# A nanobody against a helical face of a sigma-70-like protein

The target's only cysteine sat on a helical surface, among leucines and arginines. That surface, on a sigma-70-like protein from Streptosporangiales (possibly a single domain of it), was the site for a 116-residue nanobody. All structures and outcomes here were predicted computationally, and none was tested by experiment.

Target sequence: MIETATVTRPSFAELFAAHYHALVRLAGLLGADDPEDIAQEAFSRLHTRRLRDDGAALAHLRSTVCNLTRNRLQPDP

Starting nanobody: EVQLQASGGGLVQAGGSLRLSCAASRSISSLNVMGWYRQAPGKQRELVASILSDGNTIYPDSVKGRFAISRDNAENTVYLQMNSLKPEDTAVYYCNTMDSDLQEFWGQGTQVTVSS

This is the structural model for those sequences.
Amino acid sequence: MIETATVTRPSFAELFAAHYHALVRLAGLLGADDPEDIAQEAFSRLHTRRLRDDGAALAHLRSTVCNLTRNRLQPDP
Amino acid sequence: EVQLQASGGGLVQAGGSLRLSCAASRSISSLNVMGWYRQAPGKQRELVASILSDGNTIYPDSVKGRFAISRDNAENTVYLQMNSLKPEDTAVYYCNTMDSDLQEFWGQGTQVTVSS
């Protein structure tokens, strides 16, 4: 049986090491109650995408953290 | 790289007002987020206000309705208007920012002391 081949380069791990703590800080600046949860969720959503450009990945992560934090902090939906 | 200069602290009686300023060394219109933190003796630094590149503002409940953050792109400056000050607002106040690469930059602190 042929397993679904994936790109073996560990770009997700490199992105995590490079950006996780900065995203935690960003979520905190945005007022998140649990900034680490927000950052982890942003990486979870990135993992399901096939982004191979570090710049595009960073922009996606930043946007995701902003959106997730804003949605969780809006008391008047 | 961004350099930040915070100013405007001082001594004020409870119920009074102060306005803090944070001047940036480059255009603030390109900065992702700018914010104010405070740190009282023996406590951890806590966020008191932030303003996003789209203009949205965020405040914790402890200051909501009393503090207002604003920005002046022409002067590359962010302000924190503090009204109805309480002794528990006494702290060193710091401004900070993150650029689009998520690099953080911090200003020097400015002391705010609120006497009863």

Residues were numbered sequentially along each chain, without an antibody numbering scheme. Each trial edited the current lead, meaning the best design so far, and was compared with it. Edits always refer to the nanobody.

## The three CDR loops

Trial 1 made N56D in CDR2, and binding was expected to be on par with the starting design's. The edit replaced a neutral amide with a similarly shaped acid. Neither version could be placed on the target with confidence, so there were no reliable contacts to compare, and the start remained the current lead.

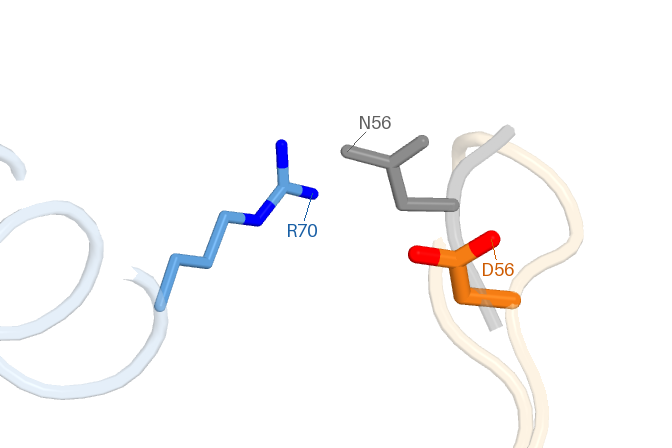
N56D near target R70, with the old side chain in gray, the new one in orange and target residues in blue. Here and below, any dashes link polar atoms that lie close in one sampled model; a bond that most other predictions lack is treated as absent in the text.

In trial 2, swapping in L102F in CDR3 left the nanobody an equally good binder, as modelled. An aromatic ring replaced a branched aliphatic side chain, but the binding position stayed uncertain, and the edit was not kept.

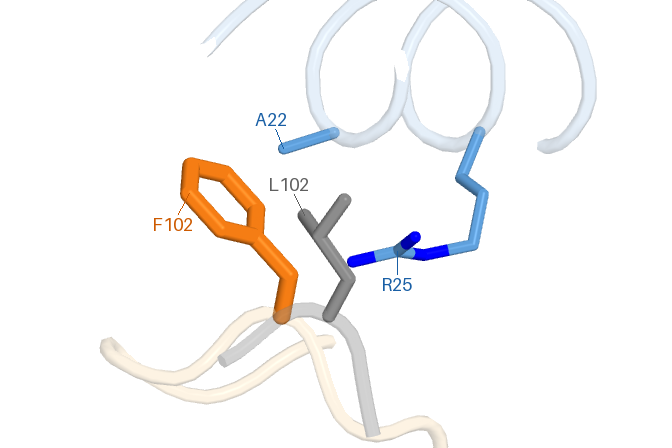
L102F with target A22 and R25, the old binder laid onto the new pose.

Trial 3 combined N32G in CDR1 with N96R in CDR3, and its predicted binding was judged worse. One edit removed a side chain and the other added a long, positively charged one. Without a dependable pose, the loss could not be traced to either, and both were dropped.

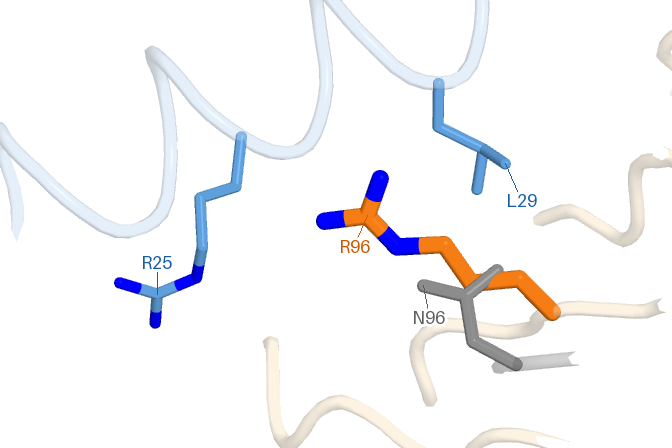
N96R with target R25 and L29.

Trial 4, L102A, looked like a step backward in the predictions and was discarded. Again no placement was trustworthy. Since phenylalanine had been tolerated here and alanine was not, a reasonable inference was that this position needed some hydrophobic bulk.

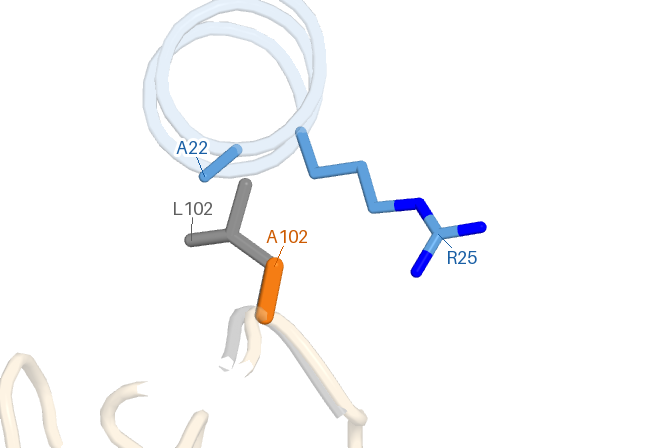
L102A with target A22 and R25, the old binder laid onto the new pose.

## CDR3 and the surface from A22 to R62

For trial 5, M98W in CDR3, binding was expected to be far stronger than the current lead's. The methionine version had no settled position, whereas the tryptophan lay against target A22, R25, L26 and L29. A broad, rigid indole can cover leucines, a small alanine and the aliphatic stem of an arginine at once, which probably gave the nanobody an anchor. This variant became the current lead.

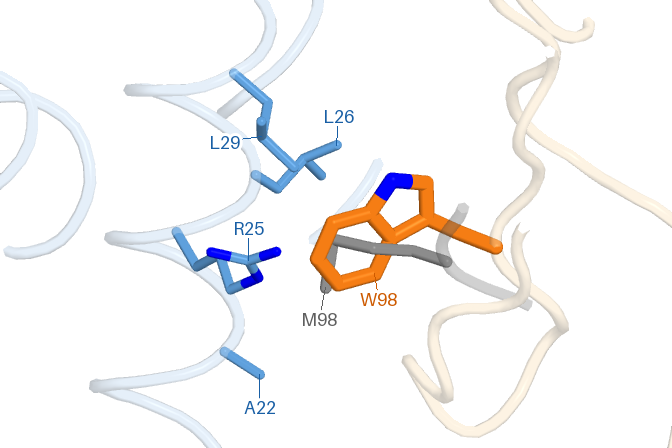
M98W with target A22, R25, L26 and L29.

In trial 6, S100L was predicted to leave binding about as good as before. The serine had only grazed target L58 and R62. The leucine rested against R62 and hydrogen-bonded to it through the backbone, but binder V33 lost its own contact with that arginine. The gain and loss may have cancelled, and serine stayed.

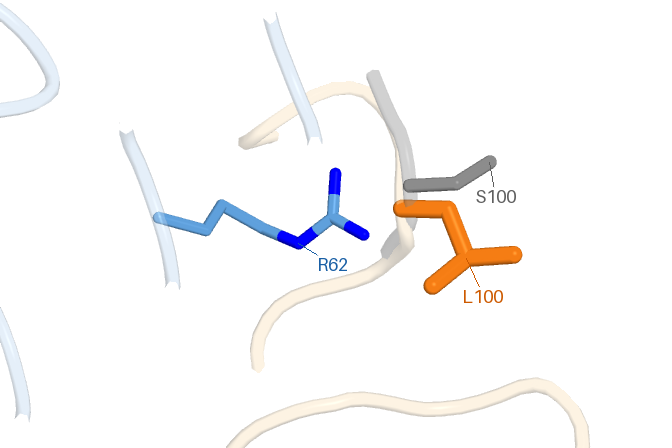
S100L with target R62.

Trial 7 tested D99T, also in CDR3, and its computed binding was judged better. The aspartate had made only slight contact with target R62, while the threonine formed a backbone hydrogen bond to it. An acid near an arginine might seem ideal, but this one had formed no salt bridge. The neutral, branched threonine perhaps settled the loop into a more suitable shape. D99T joined M98W in the current lead.

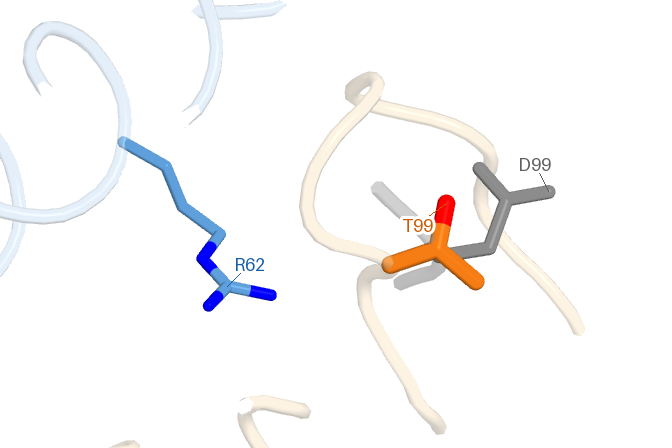
D99T with target R62.

Trial 8, L31Q in CDR1, looked like a wash for predicted binding. Leucine and glutamine made the same backbone hydrogen bond to target R62. A main-chain interaction can survive a change from a greasy side chain to a polar one, as it apparently did here. Leucine was retained.

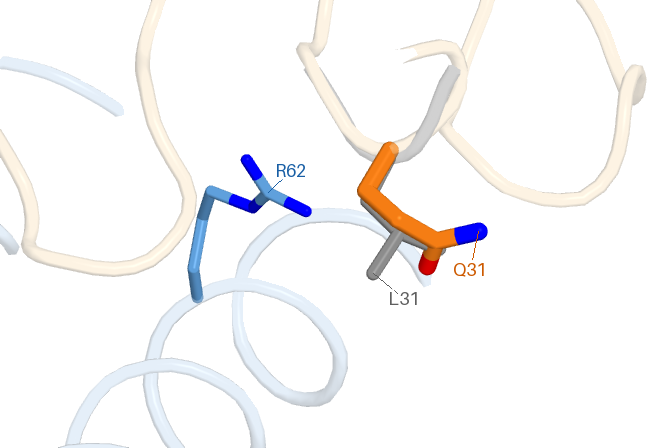
L31Q with target R62.

## CDR2 and the surface around C66 and R70

For trial 9, L52F in CDR2, the modelled binding was far weaker than the current lead's. The leucine had sat against target C66, and the phenylalanine reached both C66 and L30. Elsewhere, binder N32 gained contact with target R62, and binder Y37 hydrogen-bonded to the backbone of target L29.

However, binder L31 and T57 lost their backbone hydrogen bonds to target R62 and R70 respectively, and binder V33 came away from R62. The larger ring seemed to have shifted the neighbouring loops, at a cost the new contacts did not repay. It was rejected.

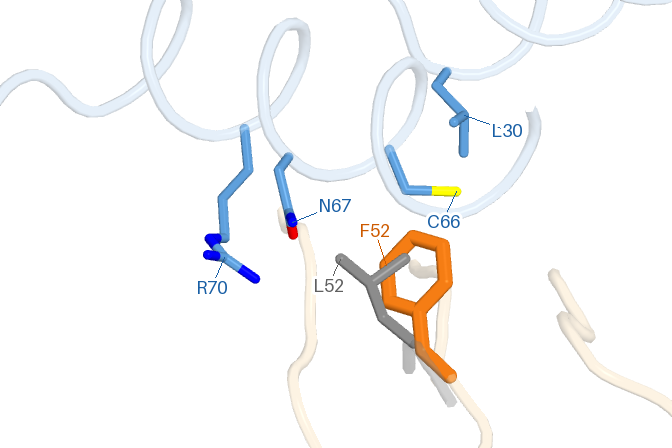
L52F with target L30, C66, N67 and R70.

Swapping in I58L in trial 10 gave an equally good binder by prediction. Both isomers lay against target L30 and R70, and leucine also reached L73. Either aliphatic shape appeared to suit this spot, and the extra contact brought no clear benefit, so isoleucine stayed.

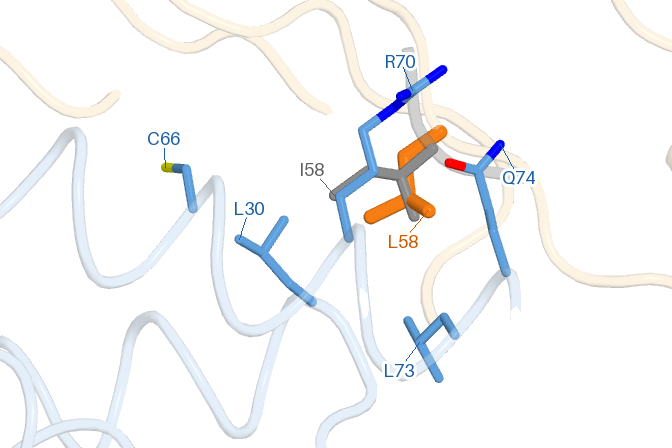
I58L with target L30, C66, R70, L73 and Q74.

Trial 11 paired I58E with Y59R, and its predicted binding was judged far worse. In the current lead, binder I58 had covered target L30 and R70, and binder Y59 had made a backbone hydrogen bond to target Q74. The variant could no longer be placed reliably. Putting a charge against target L30 was a plausible cause, but replacing the tyrosine could also have been responsible. Neither edit was kept.

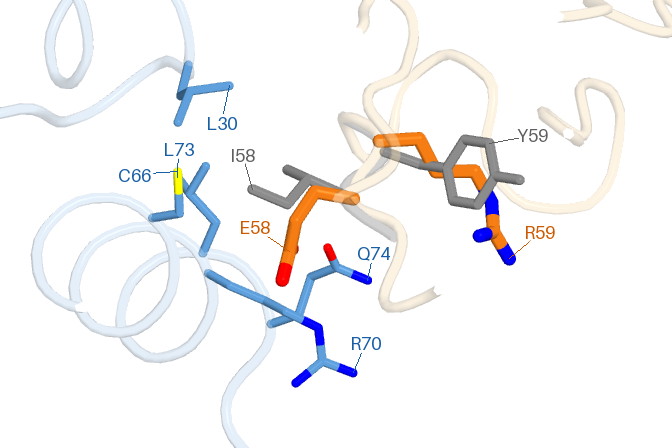
I58E+Y59R with target L30, C66, R70, L73 and Q74, the variant laid onto the earlier design's pose.

## CDR1 and its neighbours around R62

Trial 12, V33P in CDR1 with N56D in CDR2, looked like an improvement in predicted binding. The valine had touched target R62 and C66, whereas the proline nestled against L26, L30 and C66. The aspartate kept the asparagine's contact with target R70 and added a salt bridge to it.

The surrounding contacts also rearranged. Binder S30 and N32 gained backbone hydrogen bonds to target R62, and N32 also leaned against it, while binder L31 and T57 lost their backbone bonds to R62 and R70. Proline restricts the main chain, so it may have reshaped CDR1, but this trial alone could not divide the credit. Both edits entered the current lead.

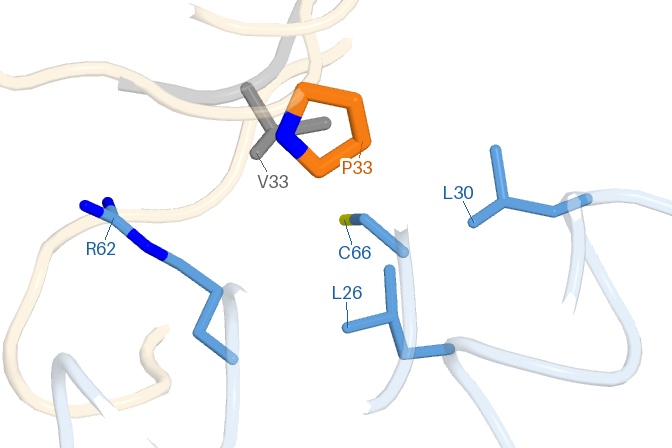
V33P with target L26, L30, R62 and C66.

For trial 13, L31I in CDR1 with L102M in CDR3, binding was expected to be far weaker. The methionine met the same target residues as the leucine it replaced: H19, L23, L58 and R62. Position 31 went from brushing R62 to having no consistent contact.

Binder S30 lost its backbone bond to target R62, N32 stopped leaning on R62, and P33 left target L30. New hydrogen bonds, from binder N32 to target S63 and through the backbone from binder Y59 and S100 to target Q74 and R62, did not compensate. Isoleucine branches close to the backbone and may have distorted CDR1 where glutamine had not, though the methionine could not be cleared of blame. Both edits were dropped.

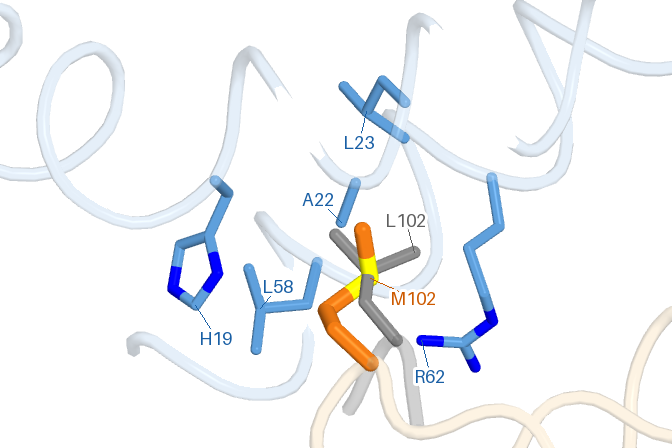
L102M with target H19, A22, L23, L58 and R62.

In trial 14, swapping valine back in with P33V left a weaker binder, as computed. The side chain gave up target L26 and L30, returning to R62 and C66, and binder S30 and N32 lost their backbone bonds to R62. Because D56 was still present, this trial isolated a contribution from the proline, probably through both hydrophobic fit and loop shape. Proline stayed.

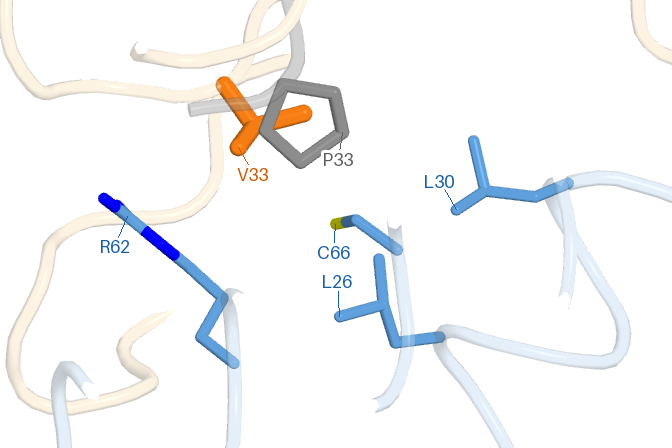
P33V with target L26, L30, R62 and C66.

Trial 15 made N32L in CDR1, and its modelled binding was judged worse. The backbone hydrogen bond to target R62 survived, but the leucine did not rest against that arginine as the asparagine had, and binder P33 lost contact with target L30. The small polar amide seemed a better fit beside the charged side chain, and it was retained.

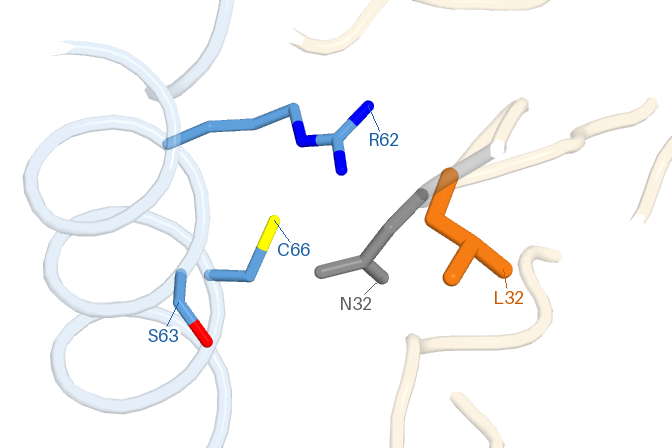
N32L with target R62, S63 and C66.

Trial 16 tried I58L on the updated lead, and the prediction looked like a wash. Contact with target L30 and R70 was preserved, and the leucine now also reached Q74. As before, touching an additional residue made no evident difference, and isoleucine remained.

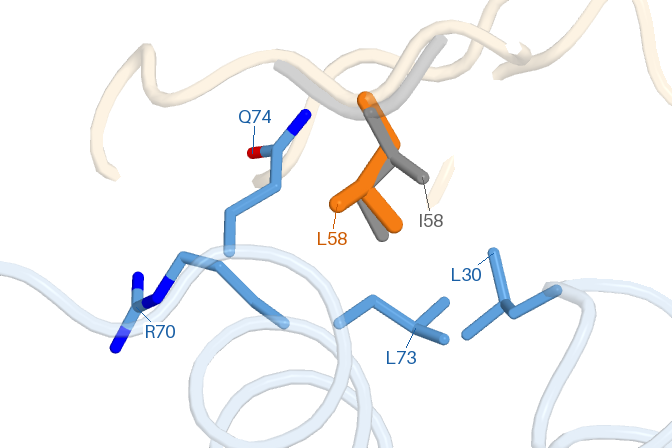
I58L with target L30, R70, L73 and Q74.

## The whole interface

The best design overall came from trial 12 and carried V33P+N56D+M98W+D99T. It had a confidently modelled interface and was predicted to bind far better than the start.

Final nanobody: EVQLQASGGGLVQAGGSLRLSCAASRSISSLNPMGWYRQAPGKQRELVASILSDGDTIYPDSVKGRFAISRDNAENTVYLQMNSLKPEDTAVYYCNTWTSDLQEFWGQGTQVTVSS

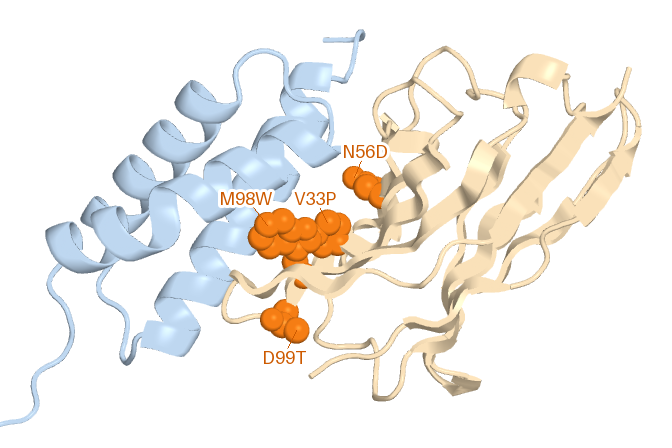
The whole final complex, with the target in pale blue, the binder in pale orange and the side chains that differ from the start as orange spheres.

Above all, the predictions favored hydrophobic cover for the target's leucines. Binder W98 supplied a broad aromatic face over target A22, R25, L26 and L29, while P33 fitted against target L26, L30 and C66. Binder L102 covered target H19, L23, L58 and R62, leucine suited position 52 beside target C66, and either isoleucine or leucine served at 58. The nanobody's framework also took part, with Y37 and W106 on target L29 and L47 on target L30.

The target's arginines were met in different ways. R62 took backbone hydrogen bonds from binder S30, N32, W98 and T99, with neutral polar side chains preferred at 32 and 99. Acids paired with the other two, binder D54 and D56 with R70 and binder E104 with R25, although the separate value of these salt bridges was not established.

The predictions argued against phenylalanine at binder position 52, alanine at 102, leucine at 32 and valine in place of P33, as well as the pairs N32G+N96R, I58E+Y59R and L31I+L102M. They favored side chains that fitted the hydrophobic surface while keeping the loop backbones engaged with target R62.